# Substitutions in a minibinder against an archaeal flavodoxin family protein

The target is an archaeal flavodoxin family protein, or possibly one domain of it.

Target sequence: MKILALMASPRKGGNTDLLINEILGGAAGHQHEKLGLYDLDISPCTDCRDCRTGACSIDDDMLDLYPKIESADVIIFGTPLYWYGPSGPMKLFMDRLLPYSETEKLKKKRALLVIPSAEGPEACEAVVKMFQLSLDYLGMDIANILLPKAYEKGEISNDPKTLEQAREIGASL

Starting binder sequence: MTAEELLEKYKEEISKQFKVSIETVESIFKQFFKIISDEETIEIIKEVKEGKLDFTKLLIKLNLKQ

Every structure, and every gain, loss or tie described here, is a computational estimate rather than a measurement.

## p.Phe55Arg

Phe55, in the binder's fourth helix, rests against target Gln132 and Ile142. The mutant carrying p.Phe55Arg ranks worse than the starting design and has no reliable pose. A charged side chain is probably a poor partner for the hydrophobic Ile142.

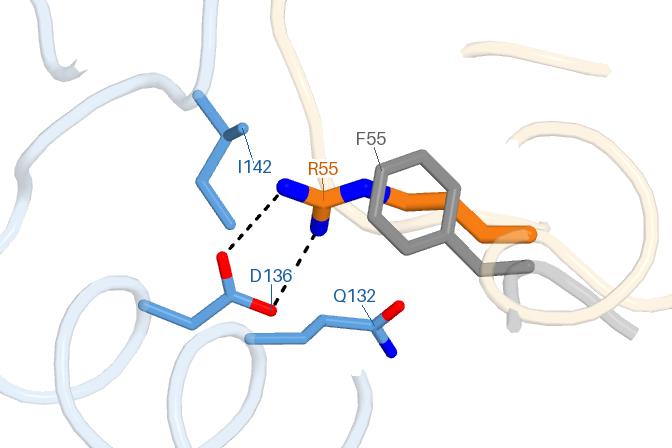
Binder p.Phe55Arg near target Gln132, Asp136 and Ile142, with the old side chain gray, the new one orange and target residues blue. These views use one predicted model apiece and draw its polar contacts as dashes; a bond that most other predictions lack is treated as absent in the text.

## p.Ile60Leu

In the same helix, p.Ile60Leu replaces a residue lying against target Pro121, Glu122 and Glu125. This mutant ranks worse, and its placement is uncertain. Because the two side chains are isomers, isoleucine's branching pattern likely matters here.

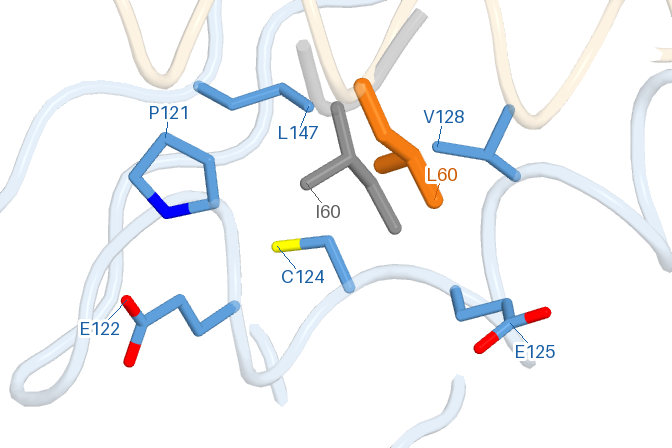
Binder p.Ile60Leu among target Pro121, Glu122, Cys124, Glu125, Val128 and Leu147.

## p.Leu64Trp

Binder Leu64, late in helix 4, touches target Pro121 and Glu122. With p.Leu64Trp the design ranks far worse. No dependable pose emerges, perhaps because the indole is too bulky for this spot.

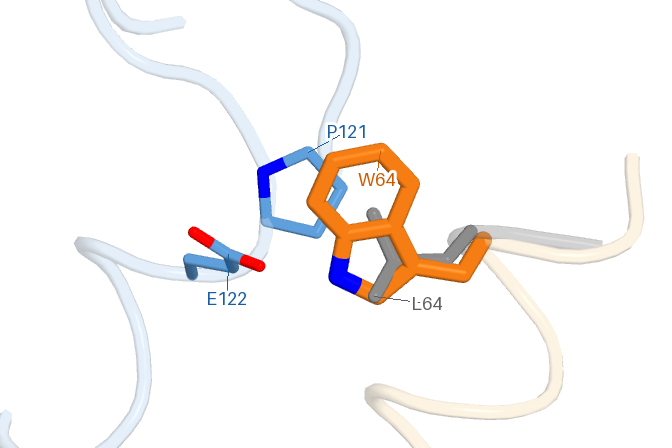
Binder p.Leu64Trp beside target Pro121 and Glu122.

## p.Glu23Phe, p.Phe55Tyr and p.Leu64Tyr

These substitutions put new aromatic side chains at binder positions 23, 55 and 64. Glu23, in helix 2, forms a salt bridge with target Lys108 but also lies against the like-charged Asp141. The mutant ranks worse.

Phe23 meets target Arg110, Tyr55 adds a hydrogen bond to the Ile142 backbone, and Tyr64 retains only Pro121. Binder Thr56, Leu59 and Ile60 each lose some packing, which may outweigh the new bond.

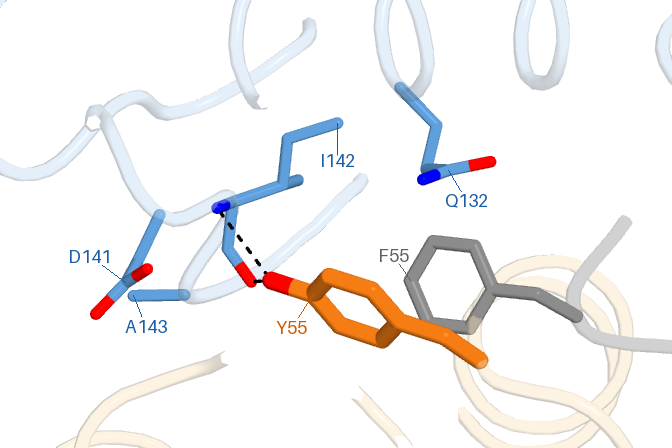
Binder p.Phe55Tyr with target Gln132, Asp141, Ile142 and Ala143.

## p.Ser27Phe, p.Thr56Asp and p.Leu64Met

Binder Ser27, in helix 2, touches target Ala143. In helix 4, Thr56 contacts Glu125 and Val128, and Leu64 contacts Pro121 and Glu122. Replacing all three gives a mutant that ranks far worse and cannot be placed with confidence. Crowding at position 27 and repulsion between Asp56 and target Glu125 are both plausible causes.

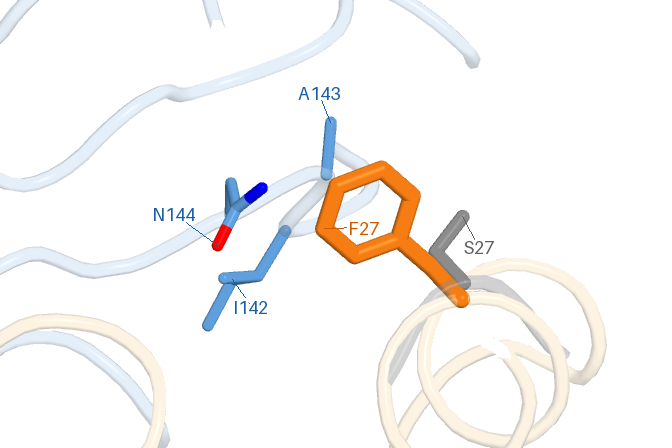
Binder p.Ser27Phe, overlaid on the earlier pose, near target Ile142, Ala143 and Asn144.

## p.Gln31Met, p.Phe55Leu and p.Leu59His

Binder Gln31, in helix 2, leans on target Asn144, while Phe55 and Leu59 in helix 4 cover the hydrophobic Ile142, Val128 and Ile145. The triple mutant ranks far worse, with no trustworthy pose. A polar histidine may suit that patch poorly, although its effect is not isolated.

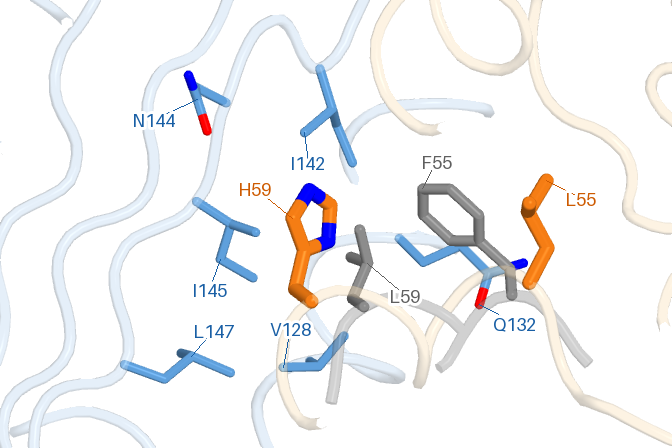
Binder p.Leu59His and p.Phe55Leu, overlaid on the earlier pose, near target Val128, Gln132, Ile142 and Ile145.

## p.Ser27Asn and p.Leu64Glu

Here polar side chains replace binder Ser27, beside target Ala143, and Leu64, beside Pro121 and Glu122. The mutant ranks better and becomes the working design.

Asn27 keeps the Ala143 contact and hydrogen bonds to the target's Ile142 backbone, while binder Asn63 gains contact with Leu146. Glu64 sits near the like-charged target Glu122, so the amide's longer reach is the likelier benefit, though the pair is not separated.

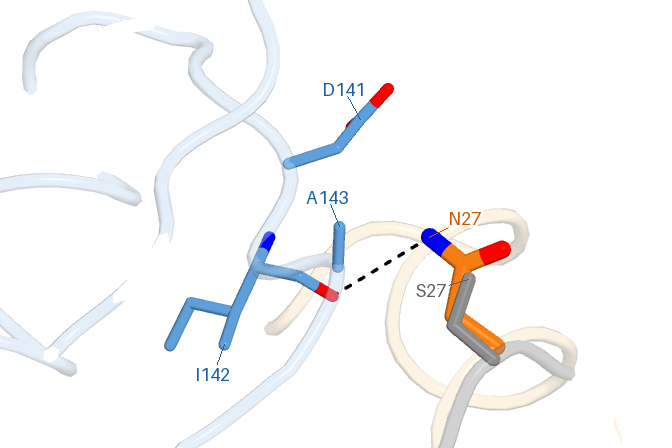
Binder p.Ser27Asn beside target Asp141, Ile142 and Ala143.

## p.Asn27Ser and p.Asn63Gln

One substitution removes the binder amide that bonds to target Ile142. The other lengthens Asn63 in helix 4, which touches target Pro121 and Ile145 through Leu147 and hydrogen bonds to the Ile145 and Leu147 backbone. Against the working design, the pair ranks worse.

Ser27 only grazes the target. Gln63 preserves the backbone bonds but stops packing against Ile145 and Leu146. Either loss could explain the decline.

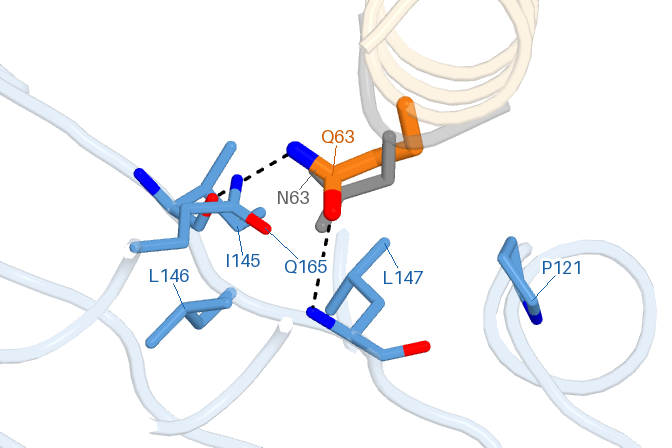
Binder p.Asn63Gln with target Pro121, Ile145, Leu146, Leu147 and Gln165.

## p.Gln31Arg and p.Phe55Tyr

In the working design, binder Gln31 touches target Asn144 and Phe55 touches Gln132. The double mutant ranks worse. Arg31 merely brushes Asn144 and Ser172, and Tyr55 adds no contact. Binder Thr24 gains a hydrogen bond to target Asp141 as Ser21 loses one. Arginine seems to find no useful partner, but the cause remains unclear.

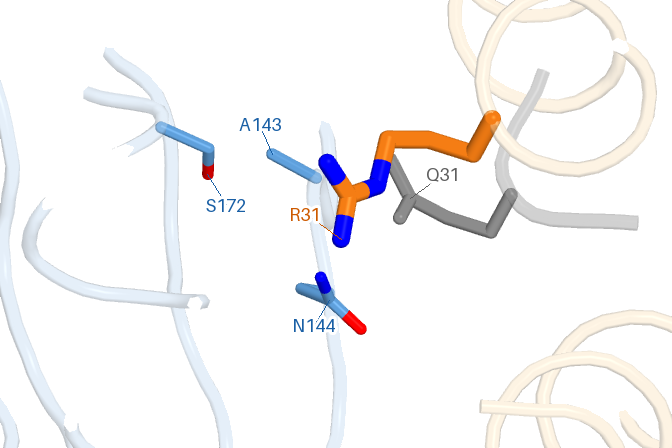
Binder p.Gln31Arg near target Ala143, Asn144 and Ser172.

## p.Lys57Met

Binder Lys57, in helix 4, scarcely reaches target Glu125. The ranking is essentially unchanged by p.Lys57Met, which is not kept. Methionine does lie against Glu125, but a nonpolar contact with an acidic residue probably offers little.

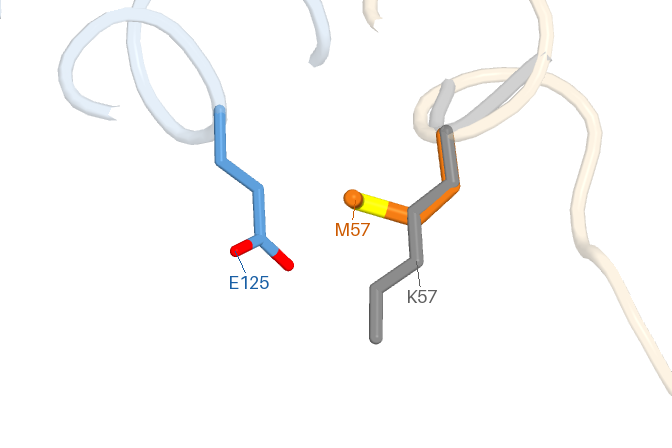
Binder p.Lys57Met beside target Glu125.

## p.Leu59Met

The substitution p.Leu59Met removes the branch from a helix 4 side chain that contacts target Val128 and Ile145. This mutant ranks far better and takes over as the working design.

Met59 rests on Ile145, and the pose shifts. Binder Lys19 reaches target Asp136, and Ser21 and Thr24 gain hydrogen bonds to Asp141, although Thr24 loses its bond to the Ile142 backbone and Val20 leaves Gln132. A flexible, still hydrophobic side chain may let the whole binder settle more favorably.

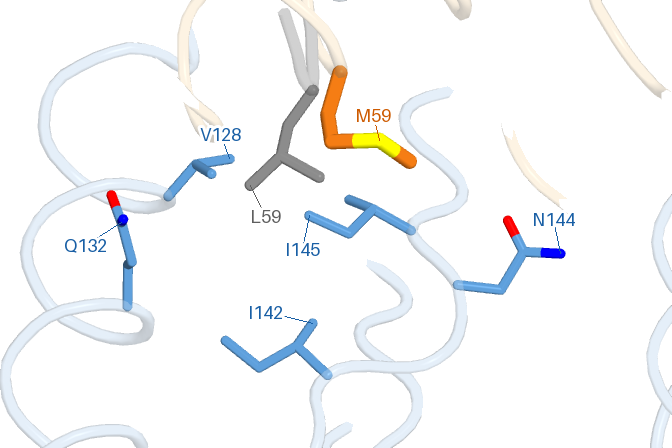
Binder p.Leu59Met among target Val128, Gln132, Ile142, Asn144 and Ile145.

## p.Ser21Phe, p.Ile60Leu and p.Asn63His

Ser21, in the binder loop after helix 1, hydrogen bonds to target Asp141. Ile60 contacts Pro121, Cys124 and Glu125, and Asn63 bonds to the Ile145 and Leu147 backbone. Changed together, they yield a design that ranks far worse and lacks a credible pose. Leu60 was already unfavorable alone, and losing the Ser21 hydroxyl may add to the cost.

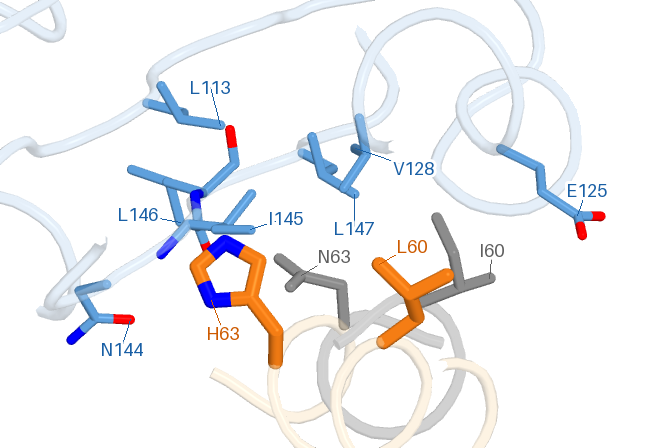
Binder p.Ile60Leu and p.Asn63His, overlaid on the earlier pose, near target Glu125, Val128, Ile145 and Leu147.

## p.Val20Leu, p.Thr56Ile and p.Gln66Lys

Binder Val20, in the same loop, grazes target Asp141 and Ile142. Thr56 touches Glu125, Val128 and Lys129 and hydrogen bonds to Gln132, while the terminal Gln66 bonds to Lys161 and Gln165. The mutant ranks far worse.

Leu20 remains marginal, Ile56 keeps the packing without the hydrogen bond, and Lys66 hardly meets the target. A salt bridge from binder Asp54 to target Lys129 also disappears. These polar losses probably account for the drop.

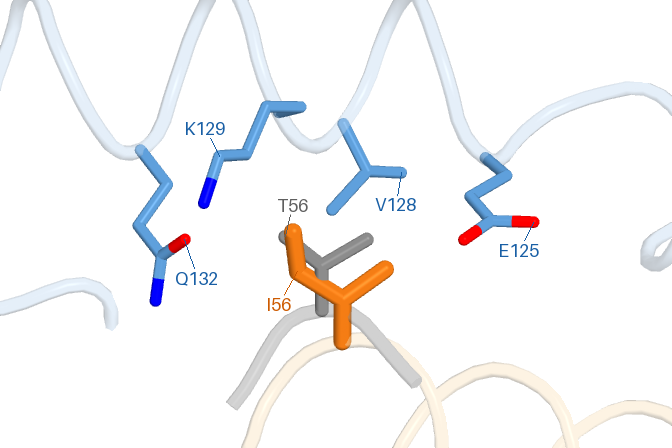
Binder p.Thr56Ile with target Glu125, Val128, Lys129 and Gln132.

## p.Phe18Ile, p.Phe55Tyr and p.Lys57Phe

Binder Phe18, in helix 1, and Lys57 make only glancing contact with target Asp136 and Glu125, respectively. Phe55 now covers Gln132, Ile142 and Ile145. The mutant ranks about level, and the working design stands.

Ile18 stays peripheral, Tyr55 bonds to the target's Ile142 backbone, and Phe57 meets Glu125. Binder Lys19 gains a salt bridge to Asp136, while Ile60 loses Cys124. Extra contacts evidently need not improve a design.

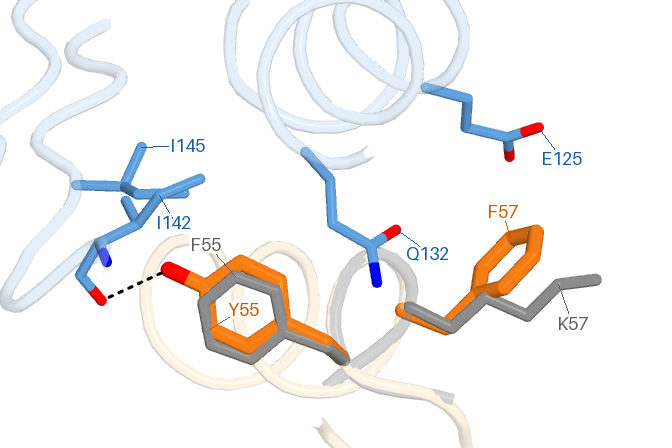
Binder p.Phe55Tyr and p.Lys57Phe near target Glu125, Gln132, Ile142 and Ile145.

## p.Thr24Phe, p.Phe55Leu and p.Ile60Arg

Binder Thr24, in helix 2, hydrogen bonds to target Asp141 and touches Ala143. Phe55 and Ile60 supply nonpolar contacts around Ile142 and Pro121. With all three replaced, the design ranks far worse and its pose is unresolved. A lost hydroxyl, a lost ring and a charge placed in a packing site could each contribute.

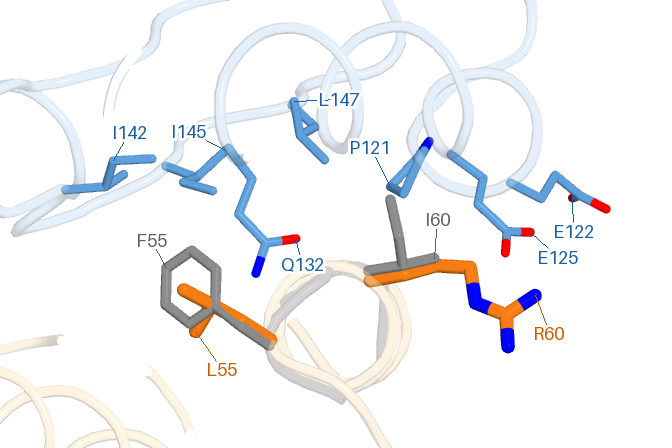
Binder p.Ile60Arg and p.Phe55Leu, overlaid on the earlier pose, near target Pro121, Glu125, Gln132 and Ile142.

## p.Lys19Gly and p.Ile36Val

Both positions lie in binder loops: Lys19 touches target Asp136, and Ile36 has no consistent target contact. The ranking hardly moves, and neither substitution is retained. Gly19 just skims Asp136 and Val36 stays clear, while binder Gln31 gains a hydrogen bond to Asn144. The lysine contact appears dispensable in this setting.

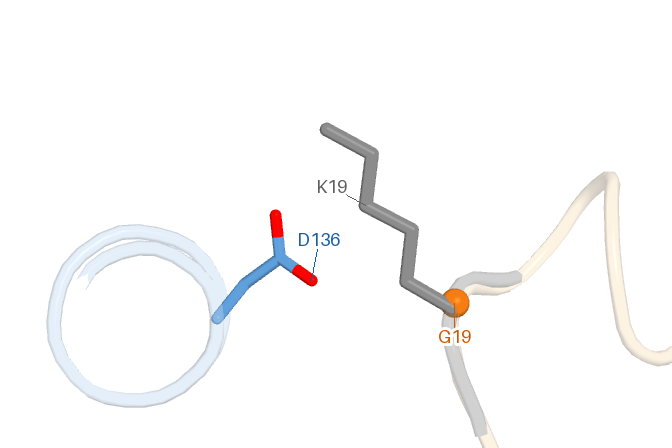
Binder p.Lys19Gly near target Asp136.

## p.Lys19Gly and p.Gln31Asn

This mutant removes the binder side chain beside target Asp136 and shortens Gln31, which only brushes Asn144. It ranks far worse. Gly19 has no lasting contact, and Asn31 bonds to target Gln165 and touches Ile169. These new partners suggest a displaced binder, though the contacts do not explain why it would move.

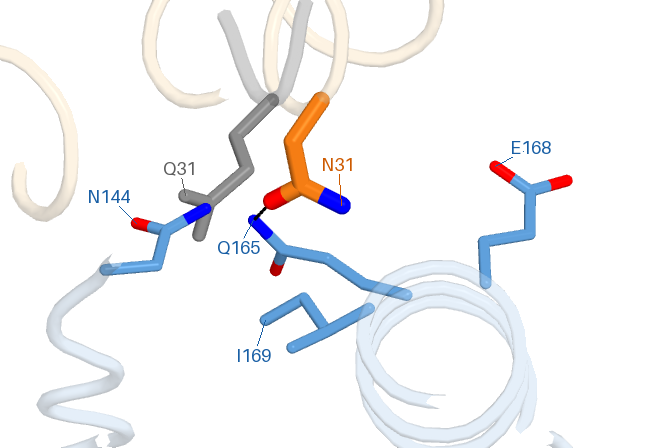
Binder p.Gln31Asn near target Asn144, Gln165, Glu168 and Ile169, with the earlier binder overlaid on the new pose.

## p.Glu23Gly, p.Gln31Asn and p.Asn63Ala

Three binder side chains shrink: Glu23, now without a steady target contact; Gln31, at the edge of target Asn144; and Asn63, bonded to the Ile145 and Leu147 backbone. The mutant ranks better and becomes the working design.

Gly23 grazes target Asp141, and Asn31 this time bonds to the Ala143 backbone, so its role seems to depend on context. Ala63 gives up the hydrogen bonds but nestles against Pro121, Ile145 and Leu147. Binder Phe18 and Val20 regain Gln132, and Ser21 bonds to Asp136, while Thr24 loses Asp141. Smaller side chains may permit a closer fit, but none can be credited alone.

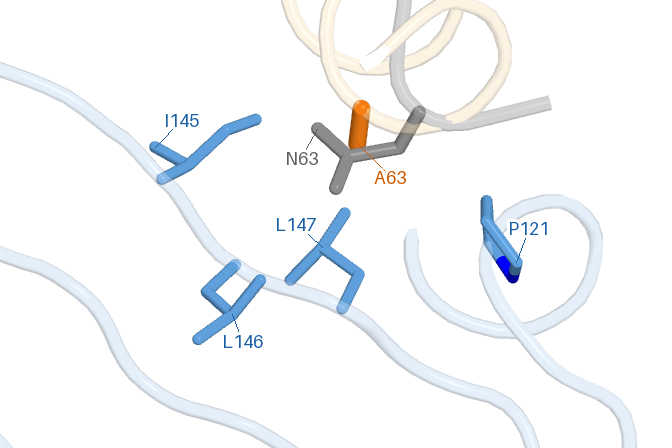
Binder p.Asn63Ala with target Pro121, Ile145, Leu146 and Leu147.

## The final design and what the target favors

The best design carries p.Glu23Gly, p.Ser27Asn, p.Gln31Asn, p.Leu59Met, p.Asn63Ala and p.Leu64Glu. It ranks far better than the start, and its interface is predicted with confidence.

Final binder sequence: MTAEELLEKYKEEISKQFKVSIGTVENIFKNFFKIISDEETIEIIKEVKEGKLDFTKLMIKLAEKQ

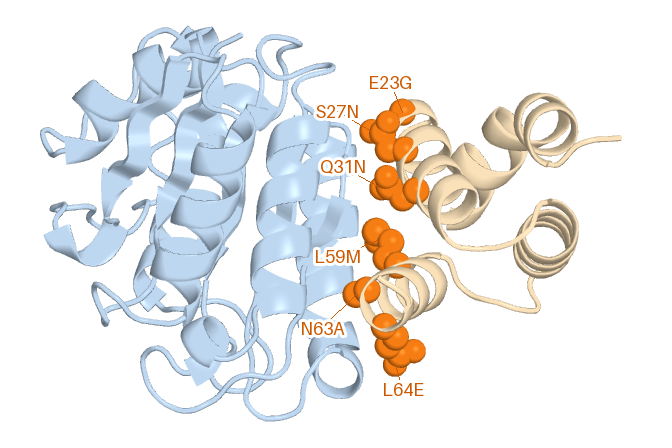
The final complex, with the target pale blue, the binder pale orange and side chains that differ from the start as orange spheres.

The predictions favor well-fitted nonpolar side chains on binder helix 4. Methionine at 59, the only single substitution to improve the ranking, ends up against target Val128, Gln132 and Ile142. Isoleucine at 60 fits Pro121, Cys124 and Val128, and alanine suffices at 63, beside Ile145 and Leu147. Threonine at 56 combines packing with a hydrogen bond to Gln132. No mutant replacing Phe55 ranks better, although it is not among the final design's main contacts.

Along target Met140 to Ala143, the predictions favor short polar side chains that can bond to exposed backbone: binder Ser21, Thr24, Asn27 and, in the right context, Asn31. Gln66 extends this pattern to target Asn144 and Ile145.

The models disfavor arginine at binder position 55, leucine at 60 and tryptophan at 64. Aromatic rings at 21, 24 or 27 and aspartate at 56 are also suspect, though seen only in combinations. Added contact at position 57 brings no predicted benefit.